# Side-chain swaps in a minibinder for a phage head closure protein

The target was a phage head closure protein from Streptococcus, and the sequence used may cover just one domain of it.

Target sequence: MAKIILPAEFNQLVEFGTIESVEDENTGINYAEFKSLFTLHAKTVRRSLYQTYQAEQAGLSDTKNIVIRHNAKVIDTLKCKMAGSVYDIVMVDSDDGFGFNRYDSLTLRKNKKIGA

The site combined loops, strands and a short helical stretch. It included the target's nonpolar Ile4 and Pro7, a polar region around His41 and Arg69, and a loop bearing Phe98 and Phe100. Facing it was a helical minibinder of 70 residues.

Starting binder: SNFTKEERELILFVKEYVWDQYGYIVNPKDKELMSLILEFVEDAKQGKSEEELQKVMDKIAAVVKRRLNQ

The two are predicted to dock like this:
């Protein structure tokens, strides 16, 4: 029997893409710009106490988790933009579900725009 | 509304899944596609297996891919 996570829980839009170095033609100064490739629905999640402790031990206390429906395009070399902030994808953890009922958990760290 | 809360949530699930997988916005006037979506919804309400539901989702995906190639 299929167990579908309701759409109301997936209420965060997240853009996935890359950081590109762009030259300002007026000044010749390079700056970093987020270039969006695609957008997915995501669920924000809270860490349990145990998960919080594990994150602290791994130096990940400044990260958060989101869940997306499984998508092979989402790899940890992409960046994502959510609620006006750009994040590095530290880890992608796919569950063992199949088809429409498979989910990926992403660990995100806010990107402090390098070269901005 | 012509749909219960459960039915609306399942329809929305399929629409969001199609967007996430294919970047495609379901047209509610597309009778072929909507018929398959409603088949998925009815099958899910009846408690059909994940494998049976996936077969309907595969048909939905095939239609979506045809729409994207037109």
């Amino acid at each position: 029997m299929a167990k579908i996570i309701l759409p109301a829980e997936f209420n965060q839009l997240v853009e996935f893409g890359t950081i590109e170095s762009v030259e300002d033609e007026n000044t010749g100064i390079n700056y970093a710009e987020f270039k969006s490739l695609f957008t997915l629905h995501a669920k924000t999640v809270r860490r349990s106490l145990y998960q919080t402790y594990q994150a602290e031990q791994a130096g990940l206390s400044d990260t958060k988790n989101i869940v997306i429906r499984h998508n092979a395009k989402v790899i940890d070399t992409l960046k994502c933009k959510m609620a006006g902030s750009v994040y590095d994808i530290v880890m992608v953890d796919s569950d063992d579900g199949f088809g429409f009922n498979r989910y990926d958990s992403l660990t995100l760290r806010k990107n402090k725009k390098i070269g901005a | 509304s012509n749909f219960t809360k459960e039915e609306r949530e399942l329809i929305l699930f399929v629409k969001e899944y199609v967007w996430d997988q294919y970047g495609y916005i379901v047209n509610p006037k597309d009778k072929e596609l909507m018929s398959l979506i409603l088949e998925f919804v009815e099958d899910a309400k009846q408690g059909k297996s994940e494998e049976e539901l996936q077969k309907v989702m595969d048909k939905i995906a095939a239609v979506v891919k045809r729409r994207l190639n037109q």

All structures and binding effects described here are model predictions, and experiments might show something different. Each round's swaps were made in the binder and compared with the reference, the best design up to that point.

## Helix 1 near the target's His41 and His70

In round 1, E16Y was predicted to bind more weakly than the starting design. The binder's Glu16 had rested against the target's His41 and formed a salt bridge with Arg69. Tyrosine kept the histidine contact and reached the target's Pro7, but a neutral ring probably could not make up for the lost charge pair.

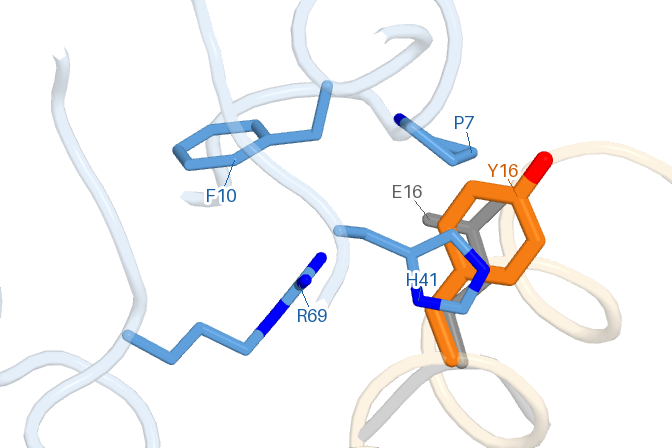
E16Y beside the target's Pro7, Phe10, His41 and Arg69, with the old side chain gray, the new one orange and target residues blue. Each close-up shows one of several predicted models, with close polar atoms joined by dashes; the description keeps to bonds found in a majority of the models.

With Q21S in round 2, the modelled interface deteriorated. The binder's Gln21 had hydrogen-bonded to the backbone of the target's His70, whereas serine found no lasting partner. Serine can also donate a hydrogen bond, but it was presumably too short to span this gap.

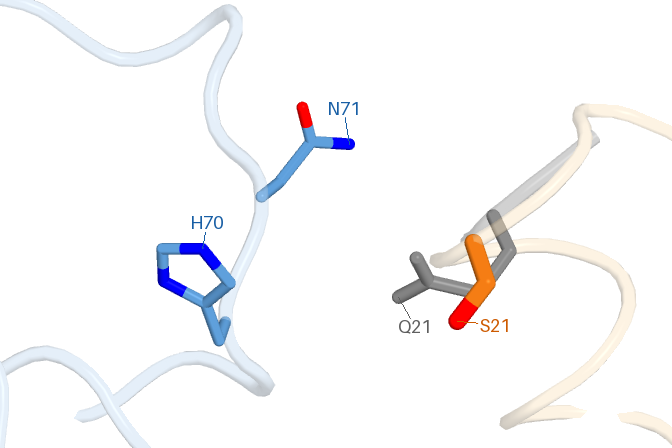
Q21S with the target's His70 and Asn71.

## The three helices around the target's Phe100

Round 3 combined F40L/E51M, on helices 2 and 3, and was predicted to bind more weakly. The binder's Phe40 had lain against the target's Ile4 and Phe100, and the smaller leucine reached neither. Met51 met the target's Phe98, where glutamate had made no persistent contact. Losing the ring may have outweighed that gain, although the swaps were not separated.

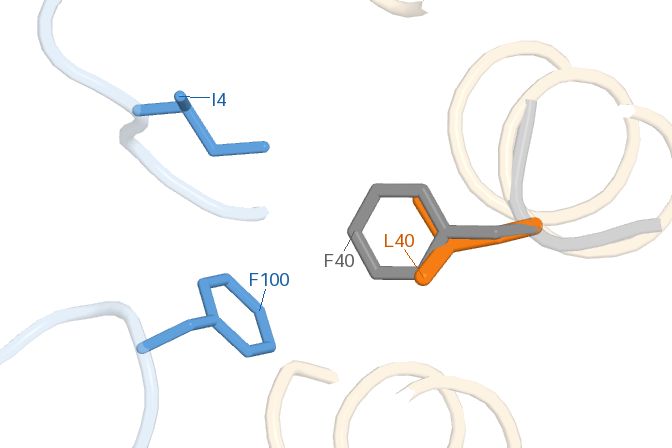
F40L with the target's Ile4 and Phe100.

E16N/L53V, in round 4, was predicted to bind far more weakly, and no reliable bound arrangement emerged. Asparagine removed the charge that had paired with the target's Arg69, while valine shortened a helix 3 side chain that had touched the target's Phe100. Either change could have contributed.

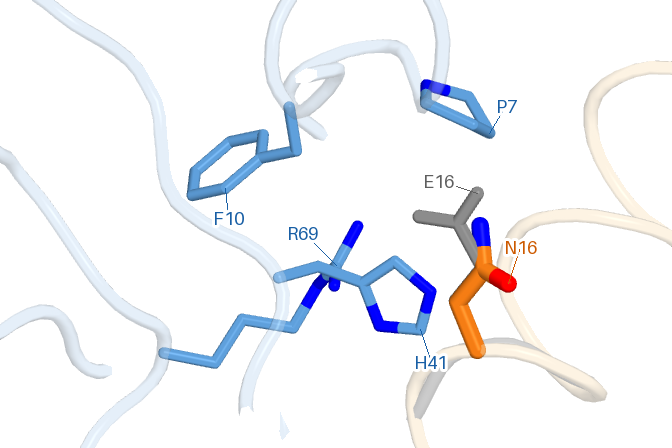
E16N overlaid on the earlier design's pose, with the target's Pro7, Phe10, His41 and Arg69.

Round 5 made the single swap L53T, and the modelled interface improved. Like leucine, threonine sat against the target's Phe100. The binder's Glu51 gained contact with Phe98, while its Phe40 left Ile4 and its Glu50 stopped leaning on Asn101. A smaller side chain may have let helix 3 settle differently, though these exchanges did not clearly explain the gain. Since valine is similar in size, the result also cast suspicion on E16N in round 4. The L53T design became the reference.

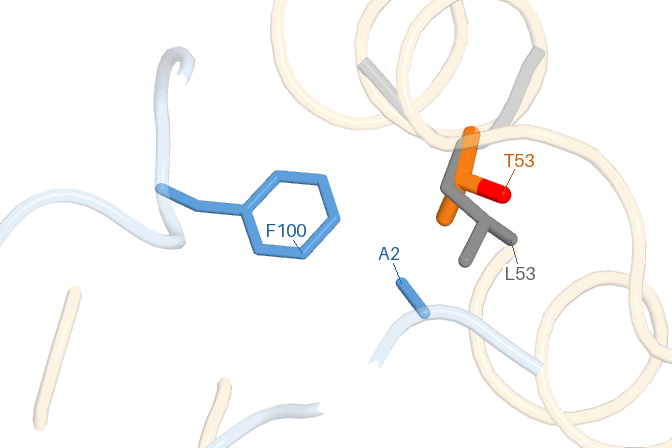
L53T with the target's Ala2 and Phe100.

In round 6, L12V/E50D was predicted to bind more tightly. On helix 1, Val12 kept leucine's contact with the target's Pro7. On helix 3, Glu50 had touched the target's Ala2 and Phe98 and hydrogen-bonded to Asn101. Aspartate kept that bond, gave up Ala2 and nestled against Phe98, Phe100 and Asn101. The binder's Tyr17 also gained contact with Arg69, while its Glu9 eased away from Leu6. The shorter acid may have suited the loop better, but neither swap could be credited alone. Both joined L53T in the new reference.

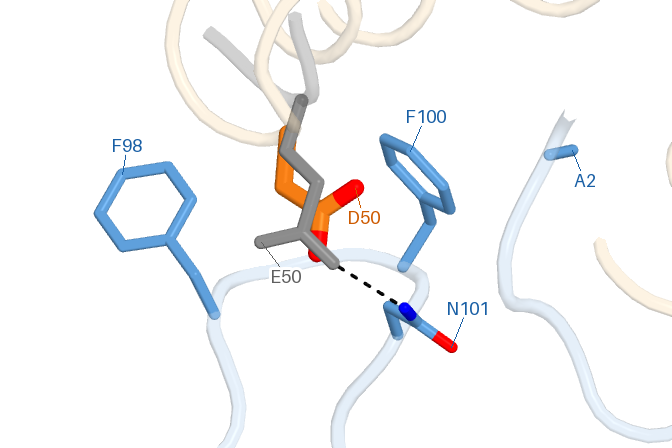
E50D with the target's Ala2, Phe98, Phe100 and Asn101.

## Helices 1 and 2, from the target's N-terminus to Arg69

Round 7 tested E6D/A44Y, and predicted binding was about the same. On helix 1, Glu6 had only grazed the target's Met1, and aspartate made no regular contact. On helix 2, Ala44 had shared a backbone hydrogen bond with the target's Ala2. Tyrosine instead bonded to the backbone of Ile4 and lay against Ile4 and Phe100, but the binder's Met57 lost Phe100. Gains and losses seemed to cancel, and the reference stayed unchanged.

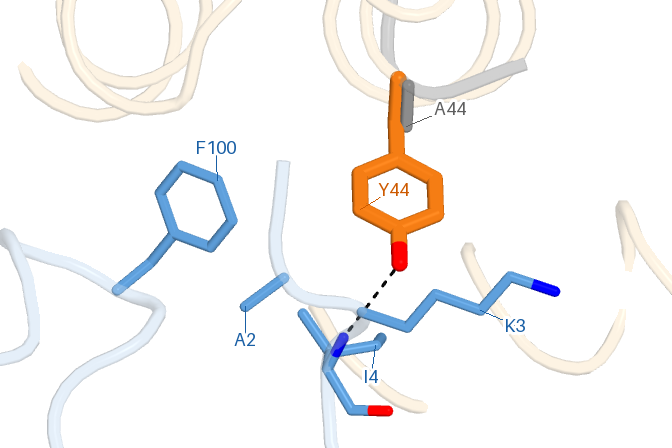
A44Y with the target's Ala2, Lys3, Ile4 and Phe100.

The modelled interface deteriorated sharply with D20E in round 8, leaving no trustworthy placement for the binder. Asp20, on helix 1, had pressed against the target's Leu40 and His41, hydrogen-bonded to both the side chain and backbone of His41, and formed a salt bridge with Arg69. Its own backbone had bonded to Asn71. Glutamate kept the charge, so its extra methylene probably put the carboxylate out of register with this network.

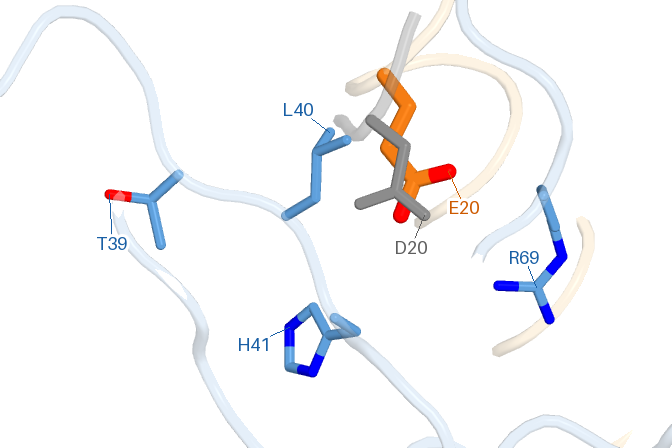
D20E with the target's Thr39, Leu40, His41 and Arg69.

Round 9 brought V12P/F13Y to helix 1, and the pair was predicted to bind much more weakly. Pro12 still touched the target's Pro7. The binder's Phe13 had sat among the target's Ile4, Pro7, Arg69 and Phe100. Tyrosine traded packing on Phe100 for hydrogen bonds to that residue's backbone and to Tyr103. The hydroxyl may have disturbed a snug fit, or proline, which lacks a backbone NH, may have strained the helix.

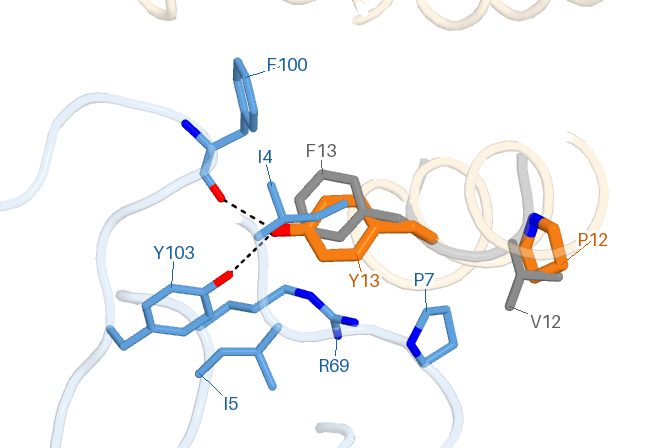
F13Y and V12P with the target's Ile4, Pro7, Arg69, Phe100 and Tyr103.

For F13W/W19T in round 10, the modelled interface deteriorated greatly. Trp13 retained phenylalanine's partners and added a hydrogen bond to the backbone of the target's Ile5. Further along helix 1, Trp19 had covered the target's His41 and bonded to the backbone of Thr39, and the small threonine did neither. That loss was the more visible explanation, though crowding at position 13 could not be excluded.

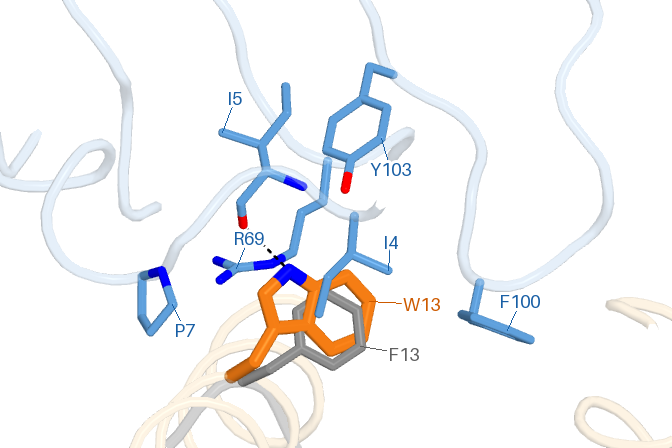
F13W with the target's Ile4, Ile5, Pro7, Arg69, Phe100 and Tyr103.

## The target's aromatic loop and His41 region

Q54L, in round 11, was predicted to bind far more weakly, with no dependable model of the complex. On helix 3, Gln54 had lain against the target's Phe98 and Phe100 while hydrogen-bonding to the Phe100 backbone. Leucine might seem a natural partner for aromatic rings, but it has no amide, which suggested that the polar link helped position the helix.

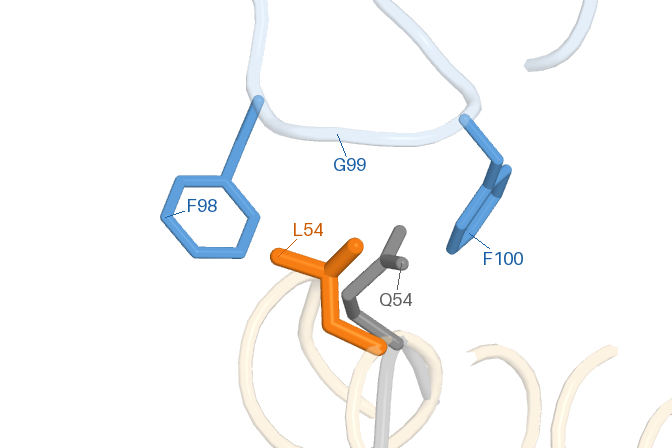
Q54L superimposed on the earlier design's pose, with the target's Phe98, Gly99 and Phe100.

Round 12 tried D20F, and the modelled interface deteriorated severely. The binder no longer took up a well-defined position. Phenylalanine could reproduce neither aspartate's hydrogen bonds to the target's His41 nor its salt bridge with Arg69, and the ring was probably too bulky as well.

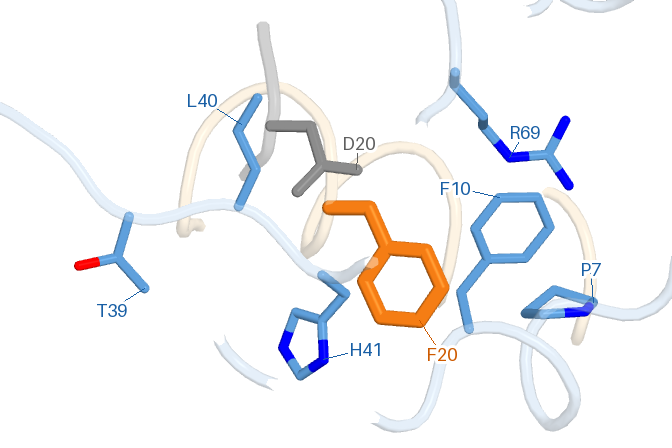
D20F with the target's Pro7, Phe10, Thr39, Leu40, His41 and Arg69.

With E51Q in round 13, predicted binding was essentially unchanged, and the swap was not adopted. On helix 3, glutamine leaned on the target's Phe98 as glutamate had. The contact apparently relied on the side chain's shape more than its charge.

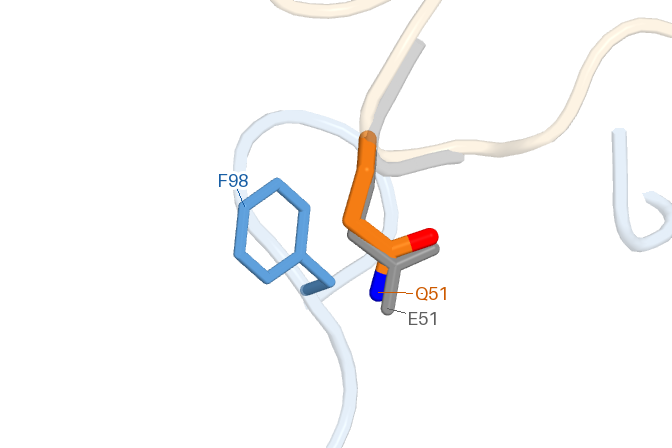
E51Q with the target's Phe98.

## Near the target's Pro7, Asn101 and Arg69

In round 14, E9S was predicted to bind much more weakly. Glu9, on helix 1, had merely brushed the target's Leu6 and Pro7, and serine settled against Pro7. Across the interface, the binder's Asp50 lost its packing with the target's Phe98 and Phe100. The local contacts did not explain so large an effect.

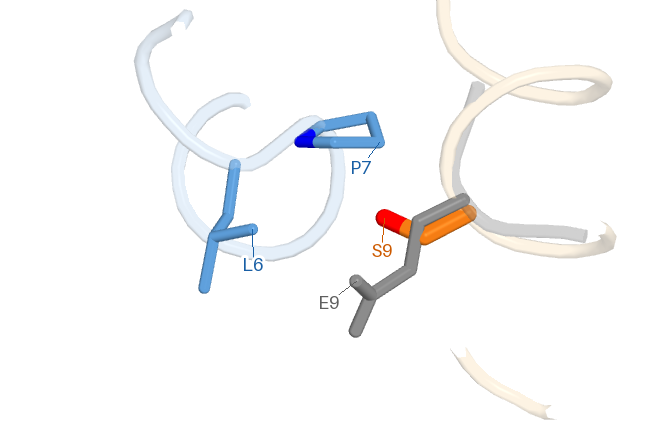
E9S with the target's Leu6 and Pro7.

The swap in round 15 was D50H, and the modelled interface deteriorated markedly. Histidine kept none of aspartate's contacts with the target's Phe98, Phe100 and Asn101. The binder shifted, and its Glu51 also left Phe98. Both acids had hydrogen-bonded to Asn101, so the bulkier, largely neutral ring probably could not hold this part of helix 3 in place.

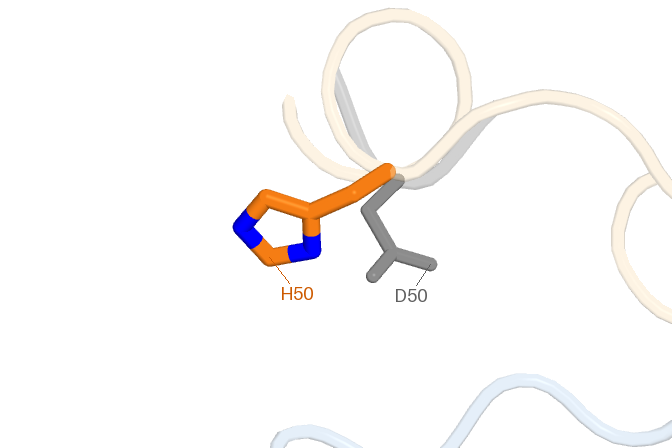
D50H, with the old binder overlaid on the new pose and no target residue close enough to be drawn.

Round 16 paired V12F/F40Y and was predicted to bind far more weakly, without a credible bound pose. Val12 had touched the target's Pro7, and Phe40 the target's Phe100. A ring at position 12 may have crowded the proline, or a hydroxyl at position 40 may have fitted poorly in nonpolar surroundings.

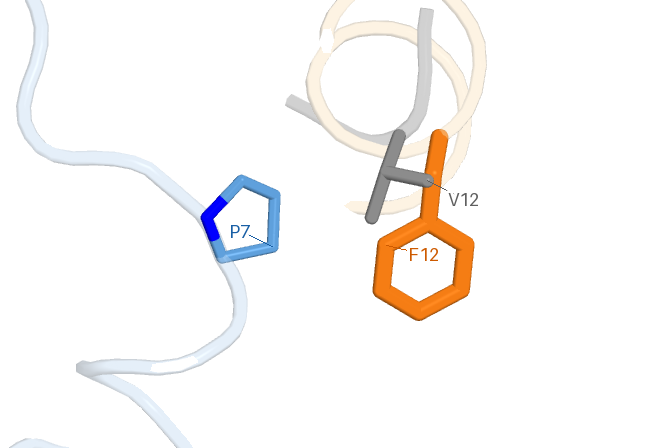
V12F with the target's Pro7.

D20W followed in round 17, and the modelled interface deteriorated drastically, with the binder's placement left uncertain. A large neutral indole replaced the acid that had linked the target's His41 and Arg69. Together with the glutamate and phenylalanine results, this suggested a site needing both negative charge and short reach.

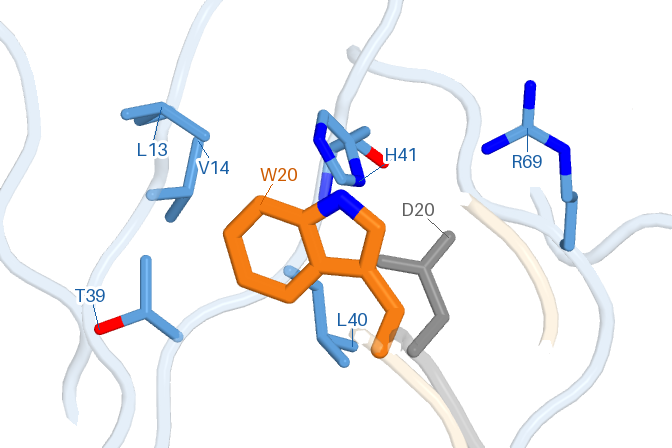
D20W laid onto the earlier design's pose, with the target's Leu13, Val14, Thr39, Leu40, His41 and Arg69.

In round 18, E9K/A44D was predicted to bind much more weakly and gave no convincing complex. Lys9 reversed a charge near the target's Leu6 and Pro7. Asp44 added one where alanine's backbone had bonded to the target's Ala2. Tyrosine had been accommodated at position 44, so bulk alone seemed an unlikely cause, but either new charge could have been responsible.

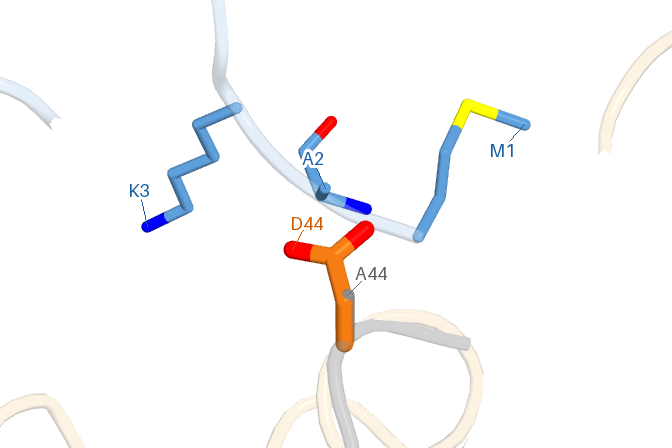
A44D placed on the earlier design's pose, with the target's Met1, Ala2 and Lys3.

E16D/F40L, in round 19, was predicted to bind more weakly. Asp16 still touched the target's His41 but formed no salt bridge with Arg69, probably for lack of reach, and the binder's Tyr17 also lost Arg69. Leu40 again missed the target's Phe100. Both losses echoed earlier rounds, but their shares could not be separated.

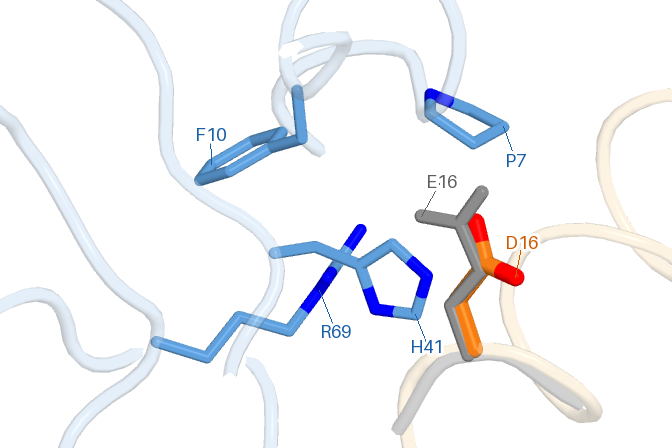
E16D with the target's Pro7, Phe10, His41 and Arg69.

## The complex as a whole

The best design was the reference from round 6, carrying L12V/E50D/L53T. It was predicted to bind far more tightly than the starting binder, and its interface was modelled with confidence.

Final binder: SNFTKEERELIVFVKEYVWDQYGYIVNPKDKELMSLILEFVEDAKQGKSDEETQKVMDKIAAVVKRRLNQ

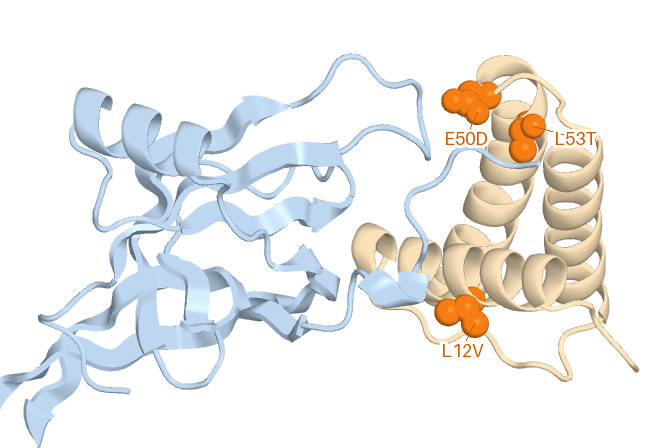
The whole final complex, with the target pale blue, the binder pale orange and side chains that differ from the start as orange spheres.

## What this target wants from a binder

Around the target's His41 and Arg69, the predictions favored acids of specific lengths on helix 1: a short aspartate at position 20 and a longer glutamate at 16. Gln21 supplied the reach to the target's His70 backbone, and Trp19 covered His41.

At the target's aromatic loop, they favored a small threonine at binder position 53, a glutamine at 54 that could both pack and hydrogen-bond, and an acid at 50 to engage Asn101. The binder's Phe13 and Phe40 provided nonpolar rings against the target's Phe100, and its compact Val12 met Pro7, although these positions were varied only in paired swaps. Position 51 accepted an acid or an amide, whereas Glu9 seemed worth keeping despite its faint contacts.

The predictions argued against changing the length of the acids at 16 and 20, exchanging hydrogen-bonding side chains for hydrophobic ones, and placing histidine at 50. More tentatively, they disfavored proline or a bulky ring at 12 and a smaller side chain at 40.